The target is a hypothetical protein from Streptomyces, and the binder is an antibody Fv with a heavy and a light variable domain. Every structure and every outcome here is computed, not measured, so read each binding effect as a prediction; whether any of these designs really binds is unknown. Residues are numbered sequentially along each chain shown.

Target sequence: MSLNGPAIRATVFLSEGDTWQGRPLHDEIIRRARQRGLAGATLSRGTEGFGRPSALHTDRLLSFSDDLPLVITIIDVEDRLRSFLAGAEHLLADCLVVLDEVHAFRIAGDGDG

Starting design: VH: QVQLVQSGAEVKKPGASVKVSCKASGYNFTSYAMHWVRQAPGQGLEYMGWISRKSRGTNYAQKFQGRVTMTRDTSISTVYMEVRRLRSDDTAVYYCATLNDEFDVWGQGTLVTVSS VL: DIVMTQSPSSLSASVGDRVTITCRASQNVDVELHWYQHEPGKAPKLLIYASDNLKGGVTSRFSGSGSGTDFTLTISTLQPEDFATYYCLQDYESPFTFGGGTKVDIK

Structure prediction before any mutation:
């Protein structure tokens, strides 16, 4: 069913060059989210960033990554999202994953209900 | 000459622990996760779990949760798999493997025998 | 855990026979189903990955098909070196799981 009410947002941090079985990891994560029927998953491409190990972030030139940073945002009800994350641990093991509680709803047709 | 070389056969008593090593050579150790699979005599292959390629993330099949620990020492390109509180039905050949479509590499296997 | 059910558990066949082995998943695994050959005394060997892709260096007598929950491995013309046990493996969801195996014996 469509999301309406309490949900969880997972924010997955990875790099463009990360792979699973020789394929881009970001494509695999999104494909799996779609196959599981999750309510939504969005890939965002960053222009600059850093992660482990820590580095001073003062200019765009101080990036540690050889590849551009990527962020995948996944949203669904808690049970479905946590089940997805558990089943996909092999894809996510080397990613930072941040969870937020959110309230989600869809604006119906031409009008608010 | 890509290979995974495992430690030698072990004979253990029930209740003891065993730690099997798996040393990688000929490829970039942090490019692939390491998986462990075992086969008891007369039985099929049984998946045990994995350790991530860079972090210390692990996942164990339910049967082994709480008894198995996998660790990694990147400085010597080696993964360790430890089974605690051994029982006679833990007698098996234990394999490390990459389980990767493009890069299928298995260790030679380590026989662990648990007998009183 | 996803249960992988192989059929048959064993079979007897002659050199030259066509052999078909099936694997059924308890839930959708898309195409993330792989076939391994295991000869006694050796490590397992990947034959087919992602349902229907022949691993490099593996003879074209092997082929695979299927998606979702139903998968097959076919050996078109059985050779003496093909008498072994065959396993399917799903890596769609952690923990990964093997099928129970299909032992192919000489008739």
């Amino acid at each position: 069913m469509s999301l309406n009410g309490p949900a969880i947002r997972a924010t997955v941090f990875l790099s463009e060059g990360d792979t699973w079985q020789g394929r881009p990891l970001h494509d695999e994560i999104i494909r799996r989210a779609r196959q599981r029927g999750l309510a939504g998953a969005t890939l965002s491409r960053g222009t600059e960033g850093f992660g482990r190990p820590s580095a001073l972030h003062t200019d765009r030139l101080l990036s540690f990554s050889d590849d551009l940073p990527l962020v995948i945002t996944i949203i669904d009800v808690e049970d479905r999202l946590r089940s997805f994350l558990a089943g996909a641990e092999h894809l996510l093991a080397d990613c930072l994953v941040v969870l937020d509680e959110v309230h989600a709803f869809r604006i119906a047709g031409d009008g608010d209900g | 000459q890509v290979q995974l070389v495992q430690s030698g056969a072990e004979v253990k008593k029930p209740g003891a622990s065993v730690k099997v090593s798996c040393k990688a050579s000929g490829y970039n150790f942090t490019s692939y996760a390491m998986h462990w699979v075992r086969q008891a005599p007369g039985q099929g292959l049984e998946y045990m779990g994995w350790i991530s390629r860079k972090s210390r993330g692990t996942n164990y099949a339910q049967k082994f949760q709480g008894r198995v620990t996998m660790t990694r020492d990147t400085s010597i390109s080696t993964v360790y798999m430890e089974v605690r509180r051994l029982r006679s039905d833990d007698t098996a050949v234990y394999y490390c493997a990459t389980l990767n479509d493009e890069f299928d590499v298995w260790g030679q296997g380590t026989l662990v025998t648990v007998s009183s | 855990d996803i249960v992988m059910t192989q059929s048959p558990s064993s079979l007897s066949a002659s050199v030259g026979d066509r052999v078909t082995i099936t694997c059924r998943a308890s839930q959708n695994v898309d195409v993330e189903l792989h076939w391994y050959q295991h000869e006694p005394g050796k490590a397992p060997k990947l034959l087919i990955y992602a349902s229907d892709n022949l691993k490099g260096g593996v003879t074209s007598r092997f082929s695979g098909s299927g998606s979702g929950t139903d998968f097959t491995l076919t050996i078109s013309t059985l050779q003496p070196e093909d008498f072994a046990t065959y396993y399917c493996l799903q890596d769609y969801e952690s923990p990964f799981t093997f099928g129970g195996g299909t032992k192919v014996d000489i008739k």

The starting design sits across two helical stretches of the target and the loops beside them. Heavy Trp50 packs on target Glu89, His90 and Ala93, while heavy Arg53 forms salt bridges with target Asp18 and Asp94. The CDR-H3 residues Leu99, Asn100 and Asp101 gather around target Gln21. On the light chain, Glu32 pairs with target Arg23, Glu93 pairs with target Arg36, and Phe96 packs on target Trp20 and His90. This is the first parent. Each mutant is compared with the current parent and replaces it only if it is predicted to be better.

## Mutant 1: heavy Leu99

Q: In CDR-H3, what does heavy Leu99Arg do to predicted affinity?

A: Predicted affinity falls, and the parent stays. In the parent, the backbone of Leu99 hydrogen-bonds to target Gln21. Arg99 reaches Gln21 with its side chain instead, and heavy Asn100 now packs there too. However, heavy Asp101 loses its contacts with Gln21, and light Asp91 loses a backbone hydrogen bond to target His90. The long, charged arginine may disturb its neighbors more than its own new bond repays.

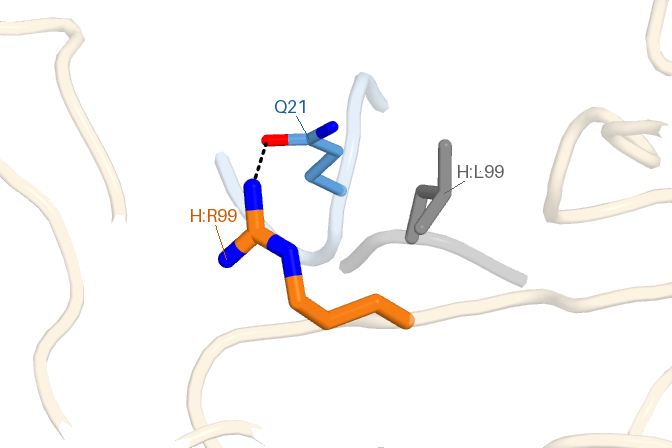
Heavy Leu99Arg near target Gln21, with the old side chain in gray, the new one in orange and the target in blue; the old binder is laid onto the new pose. In every panel, a dashed line is a polar contact in that particular model; the text follows the consensus of the predictions, so the two can differ.

## Mutant 2: heavy Trp50 and light 92 to 94

Q: How does the parent respond to heavy Trp50Arg + light Tyr92Glu + light Glu93Tyr + light Ser94Gly, in CDR-H2 and CDR-L3?

A: The combination is predicted to impair binding severely, so the parent is kept. The model gives no reliable placement for the mutant, so only the old contacts can be read. Trp50 packs on target Glu89, His90 and Ala93; Tyr92 packs on Arg32; Glu93 pairs with Arg36; and the Ser94 side chain hydrogen-bonds to His90. Losing the broad aromatic surface of Trp50 may contribute, but the four replacements are not separated.

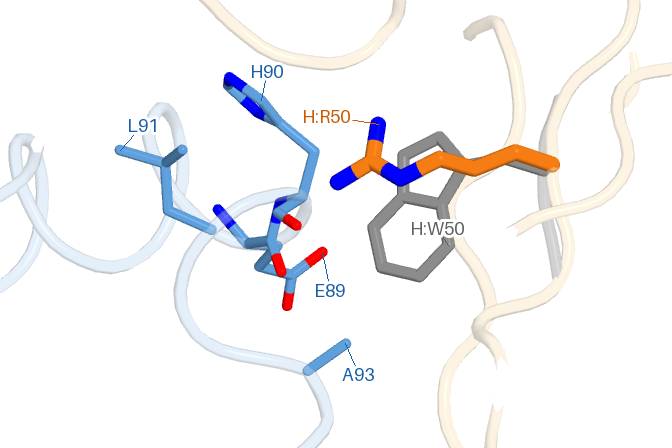
Heavy Trp50Arg near target Glu89, His90, Leu91 and Ala93, with the mutant laid onto the earlier design's pose.

## Mutant 3: heavy Ser55 and light Glu93

Q: Is heavy Ser55Phe + light Glu93Met, in CDR-H2 and CDR-L3, helpful, harmless or harmful?

A: It is predicted to be very harmful, and the parent is unchanged. In the parent, the Ser55 side chain hydrogen-bonds to the backbone of target Ala93 and to target Asp94, and its backbone also bonds to Asp94. Light Glu93 holds a salt bridge with target Arg36. The mutant's pose is too uncertain to show what replaces these contacts. They do not settle which replacement matters more, or why the drop is so large.

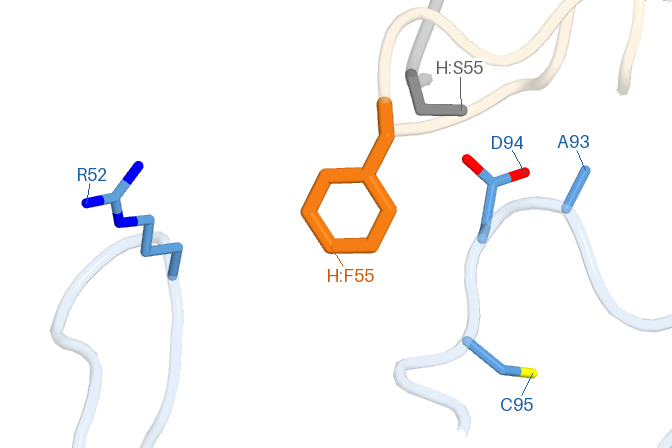
Heavy Ser55Phe near target Arg52, Ala93, Asp94 and Cys95.

## Mutant 4: light Glu32

Q: In CDR-L1, can light Glu32Thr stand in for the parent's residue?

A: No: predicted affinity falls a long way, and the parent remains. Glu32 forms a salt bridge with target Arg23, although it also lies close to target Glu28, which carries the same charge. Threonine is neutral and cannot keep the salt bridge. That loss is a likely reason for the fall, though the mutant has no dependable modeled pose to confirm it.

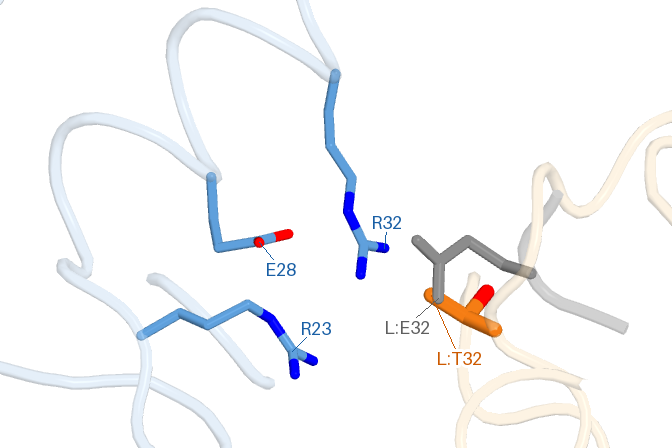
Light Glu32Thr near target Arg23, Glu28 and Arg32.

## Mutant 5: four positions on both chains

Q: What follows from heavy Ser55Asp + heavy Asp101Ser + light Asp30Tyr + light Tyr92Phe, spread over CDR-H2, CDR-H3, CDR-L1 and CDR-L3?

A: A large loss of predicted affinity follows, and the parent carries on. Before the change, heavy Ser55 bonds to target Ala93 and Asp94, heavy Asp101 contacts Gln21, light Asp30 hydrogen-bonds to Gln35, and light Tyr92 packs on Arg32. The new contacts cannot be read with confidence. One plausible problem is Asp55, which brings a second negative charge toward target Asp94, but the group does not isolate it.

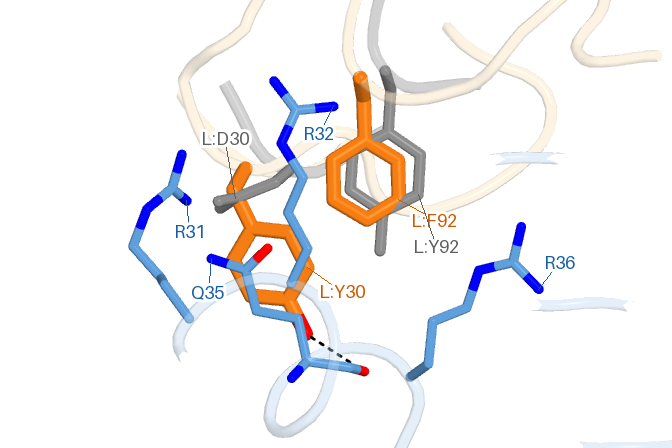
Light Tyr92Phe and light Asp30Tyr near target Arg31, Arg32, Gln35 and Arg36.

## Mutant 6: light Phe96

Q: Does light Phe96Tyr, which keeps an aromatic ring in CDR-L3, preserve predicted affinity?

A: It does not; the replacement is predicted to be strongly harmful, and the parent stands. Phe96 packs on target Trp20 and His90. Tyrosine keeps the ring but adds a polar hydroxyl, which may suit this packed spot poorly. Without a trustworthy pose for the mutant, that remains an inference.

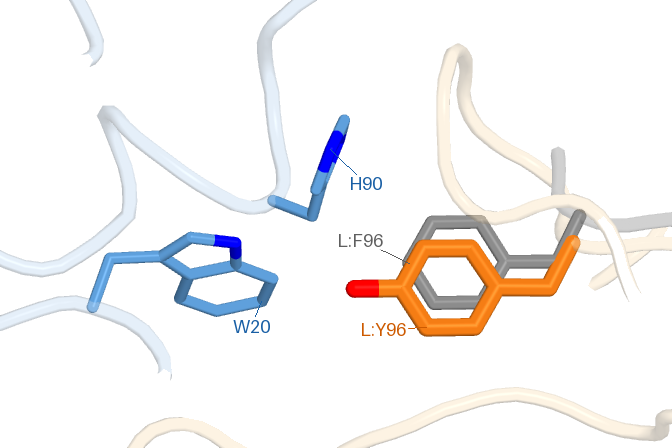
Light Phe96Tyr near target Trp20 and His90.

## Mutant 7: light Phe96 again

Q: What if the same position stays nonpolar but gives up its ring, as in light Phe96Leu?

A: Binding is again predicted to be badly impaired, leaving the parent in place. Leucine is greasy enough for a packed site, but it lacks the flat aromatic face that phenylalanine offers target Trp20 and His90. That missing ring may explain the fall, although here too the modeled pose is not dependable.

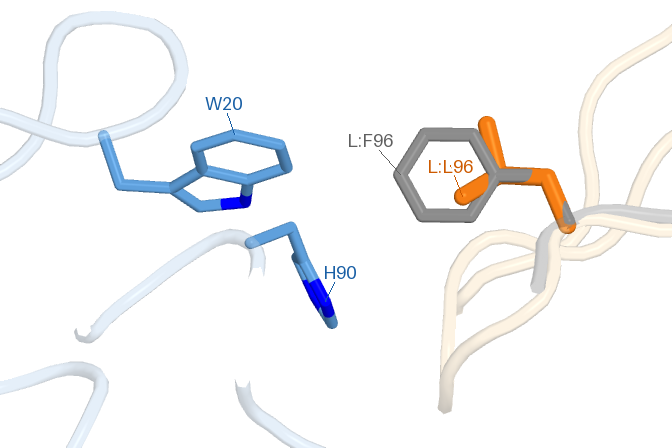
Light Phe96Leu near target Trp20 and His90, with the mutant laid onto the earlier design's pose.

## Mutant 8: light Ser94

Q: In CDR-L3, how does light Ser94Asp compare with the parent?

A: It is predicted to improve binding, and it becomes the new parent. Ser94 already has a backbone-to-backbone hydrogen bond with target Gly87 and a side-chain bond to target His90. Asp94 keeps both, packs on Gly87 and His90, and adds side-chain hydrogen bonds to the backbone of Glu89 and His90. The larger, charged side chain probably makes fuller use of this polar patch, outweighing the loss of a backbone bond from heavy Lys54 to target Asp94.

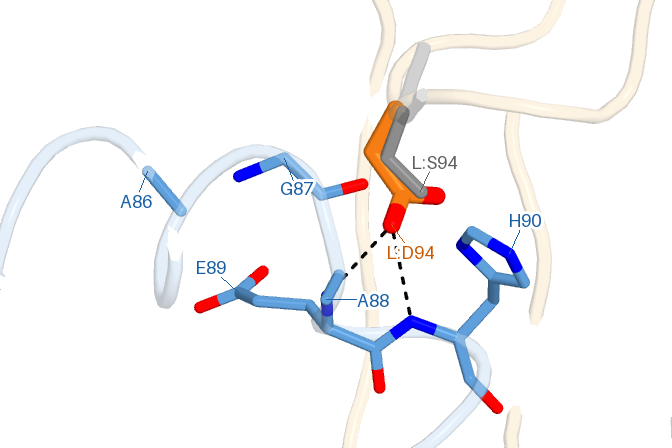
Light Ser94Asp near target Ala86, Gly87, Ala88, Glu89 and His90.

## Mutant 9: heavy 53 and 55, light 30 and 91

Q: Starting from the Asp94 light chain, what does heavy Arg53Lys + heavy Ser55Gln + light Asp30Glu + light Asp91Leu do?

A: Predicted affinity rises, and all four replacements pass into the new parent. The contacts do not explain why. Lys53 touches target Thr19 and Asp94 only lightly, where Arg53 had a salt bridge with Asp94. Gln55 keeps a backbone hydrogen bond to Asp94 and packs on it, but the serine's side-chain bonds are gone. Glu30 retains the salt bridge with target Arg31 while losing a hydrogen bond to Gln35. Leu91 gives up polar bonds to Gln21 and His90 for faint contacts. No single replacement can take the credit.

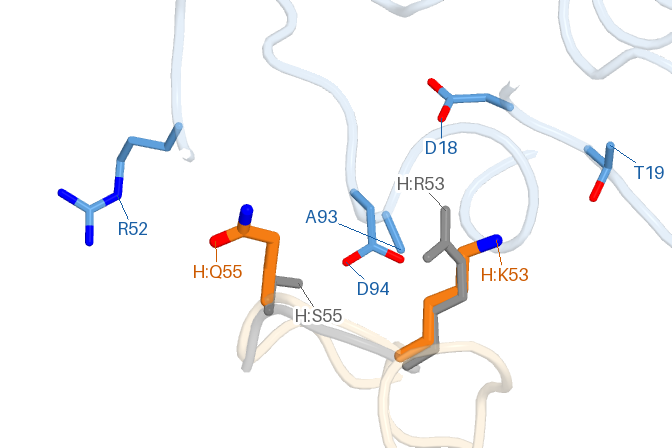
Heavy Ser55Gln and heavy Arg53Lys near target Asp18, Thr19, Arg52, Ala93 and Asp94.

## Mutant 10: heavy 52, 53 and 101, light 94

Q: Can this parent absorb heavy Ser52Ala + heavy Lys53Asn + heavy Asp101Asn + light Asp94Gly?

A: It cannot, according to the prediction: the effect is strongly harmful, and the parent is retained. Ser52 hydrogen-bonds to target Asp94, and heavy Asp101 contacts Gln21 and pairs with Arg23. Light Asp94 holds the bonds to Glu89 and His90 described above. Glycine has no side chain to keep those last bonds, which may be part of the trouble. The mutant's pose is unclear, and the four effects are not separated.

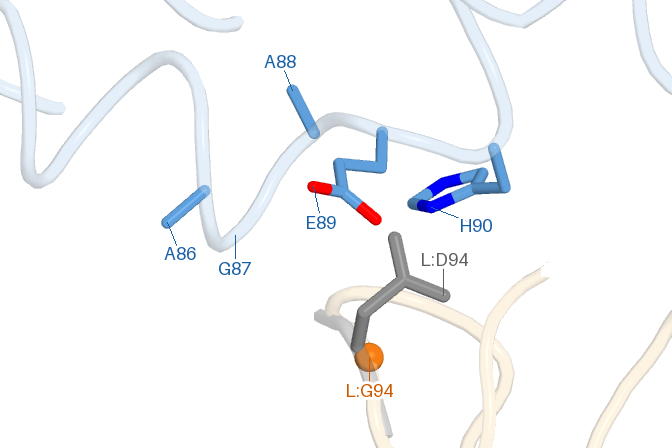
Light Asp94Gly near target Ala86, Gly87, Ala88, Glu89 and His90, with the mutant laid onto the earlier design's pose.

## Mutant 11: heavy Gln55

Q: Does heavy Gln55Leu, a swap from polar to nonpolar in CDR-H2, change the outcome?

A: Hardly at all: it is predicted to be harmless, and the parent keeps Gln55. Both residues make a backbone hydrogen bond to target Asp94 and pack on it. Since the hydrogen bond comes from the backbone, a polar side chain is probably not essential here.

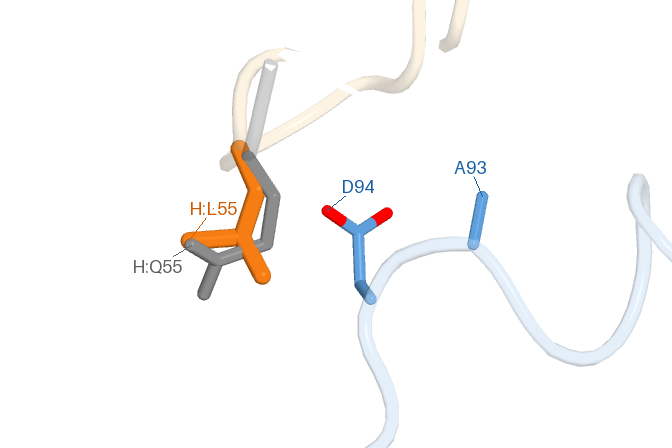
Heavy Gln55Leu near target Ala93 and Asp94.

## Mutant 12: heavy 54, light 30, 91 and 93

Q: What is the net effect of heavy Lys54Arg + light Glu30Trp + light Leu91Ile + light Glu93Tyr?

A: Predicted affinity stays about level, so the parent is not replaced. Arg54 gains a salt bridge with target Asp18, and Ile91 packs on Gln21. Against that, Trp30 gives up the salt bridge with Arg31, and Tyr93 packs on Arg36 instead of pairing with it by charge. Elsewhere, heavy Asn100 loses its bond to Gln21 and heavy Asp101 its salt bridge with Arg23. Gains and losses may roughly cancel.

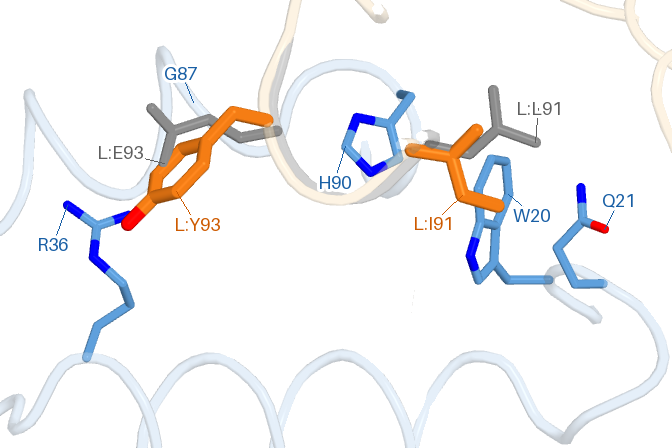
Light Glu93Tyr and light Leu91Ile near target Trp20, Gln21, Arg36, Gly87 and His90.

## Mutant 13: light Tyr92

Q: In CDR-L3, is light Tyr92Leu an adequate substitute?

A: It is predicted to impair binding, and the parent remains. The listed contacts at this position look the same: backbone hydrogen bonds to target Arg32 and His90, plus packing on Arg32. What changes is the side chain, and an aromatic ring may pack better against the arginine than leucine does. The contacts alone do not prove it.

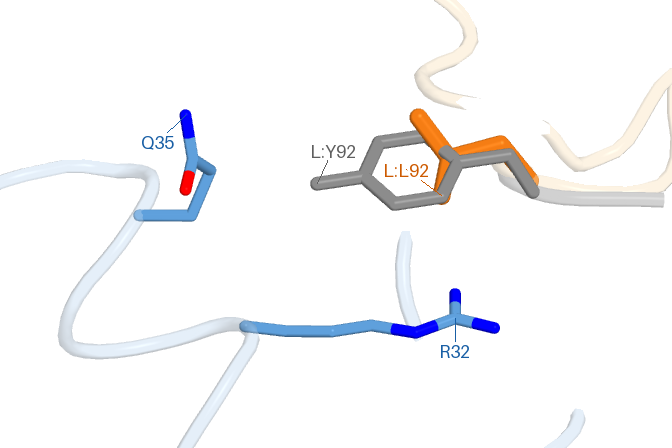
Light Tyr92Leu near target Arg32 and Gln35.

## Mutant 14: heavy Asp101 and light Phe96

Q: How does heavy Asp101His + light Phe96Tyr fare against the parent?

A: Predicted affinity drops sharply, and the parent holds. His101 keeps the backbone bond to target Gln21 and adds a side-chain one, but the salt bridge with Arg23 disappears. Tyr96 still packs on His90. Losing the negative charge opposite Arg23 may contribute, as may the tyrosine, since the same Phe96Tyr replacement is predicted to be harmful alone in the earlier background.

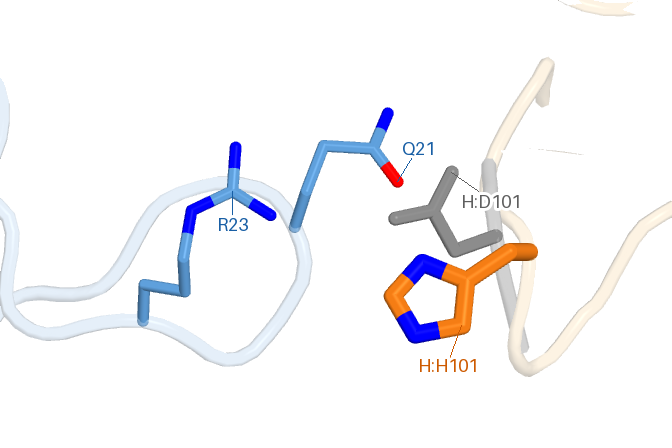
Heavy Asp101His near target Gln21 and Arg23.

## Mutant 15: heavy Ala33 and Gln55

Q: What does heavy Ala33Met + heavy Gln55Leu, in CDR-H1 and CDR-H2, bring?

A: The pair is predicted to be helpful, and both replacements enter the new parent. Ala33 has no steady contact with the target, whereas Met33 packs on His90. Leu55 keeps the same contacts with Asp94 as Gln55. Because Gln55Leu alone leaves this parent about level, the gain points to Met33, alone or in partnership with Leu55. Its longer nonpolar side chain probably fills space that alanine leaves open.

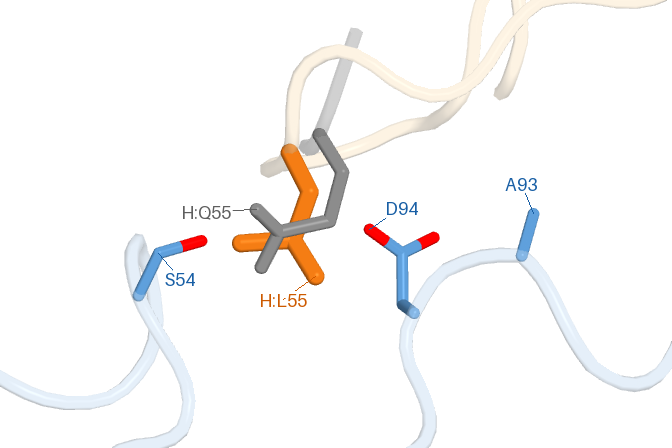
Heavy Gln55Leu near target Ser54, Ala93 and Asp94.

## Mutant 16: heavy Asn100, light 32, 91 and 93

Q: Does the parent tolerate heavy Asn100Leu + light Glu32Trp + light Leu91Lys + light Glu93Tyr?

A: No; a large fall in predicted affinity leaves the parent in place. Leu100 only grazes target Gln21, where Asn100 hydrogen-bonds to it. Trp32 packs on Trp20, Gln21, Arg23 and Glu28, but the salt bridge with Arg23 is gone. Lys91 makes only faint contacts, and Tyr93 swaps a salt bridge with Arg36 for a hydrogen bond and packing. The lost charge at light 32 is a plausible contributor, though the group hides individual effects.

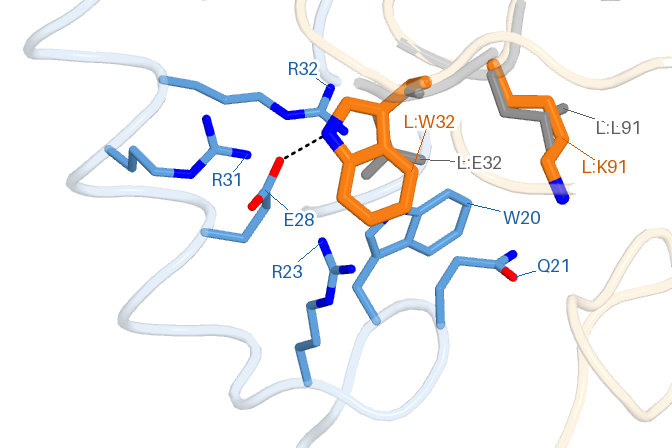
Light Glu32Trp and light Leu91Lys near target Trp20, Gln21, Arg23, Glu28, Arg31 and Arg32.

## The final design

The best design overall is the parent carrying heavy Ala33Met + Arg53Lys + Ser55Leu and light Asp30Glu + Asp91Leu + Ser94Asp. Its predicted affinity is far better than that of the starting design.

Final design: VH: QVQLVQSGAEVKKPGASVKVSCKASGYNFTSYMMHWVRQAPGQGLEYMGWISKKLRGTNYAQKFQGRVTMTRDTSISTVYMEVRRLRSDDTAVYYCATLNDEFDVWGQGTLVTVSS VL: DIVMTQSPSSLSASVGDRVTITCRASQNVEVELHWYQHEPGKAPKLLIYASDNLKGGVTSRFSGSGSGTDFTLTISTLQPEDFATYYCLQLYEDPFTFGGGTKVDIK

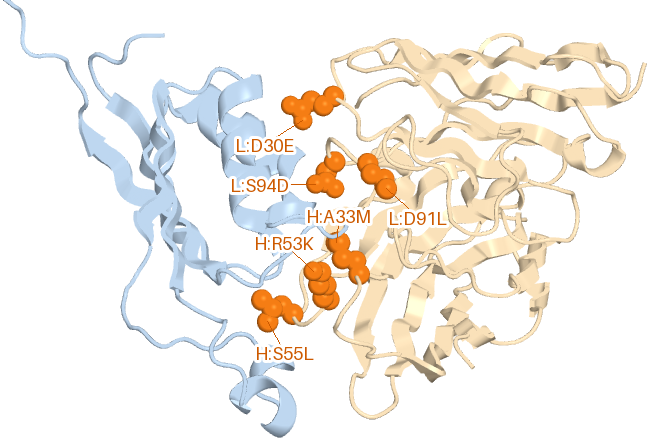
The whole final complex, with the target in pale blue, the binder in pale orange, and the side chains that differ from the start as orange spheres.

## What this target wants from a binder

The predictions favor a nonpolar, aromatic core around target His90. Light Phe96 is the clearest case: both tyrosine and leucine are predicted to be harmful there. Heavy Trp50 packs nearby and is worth keeping, though it is tested only within a group. Methionine at heavy 33 appears to add useful packing.

Around that core, they favor acids facing the target's arginines. Keep light Glu32 opposite Arg23; heavy Asp101 also pairs with Arg23, but its replacements are never tested alone. Light Glu93 pairs with Arg36, yet tyrosine there is tolerated in one group, so its need is less certain. At light 94, aspartate is favored over serine for its bonds to Glu89 and His90. At light 92, tyrosine is favored over leucine beside Arg32.

Heavy 55 accepts glutamine or leucine about equally; aspartate is a doubtful choice beside target Asp94. At heavy 99, avoid arginine, which is predicted to unsettle the loop's contacts with Gln21. The benefit of heavy Lys53, light Glu30 and light Leu91 is known only as part of a group, so none should be treated as a rule on its own.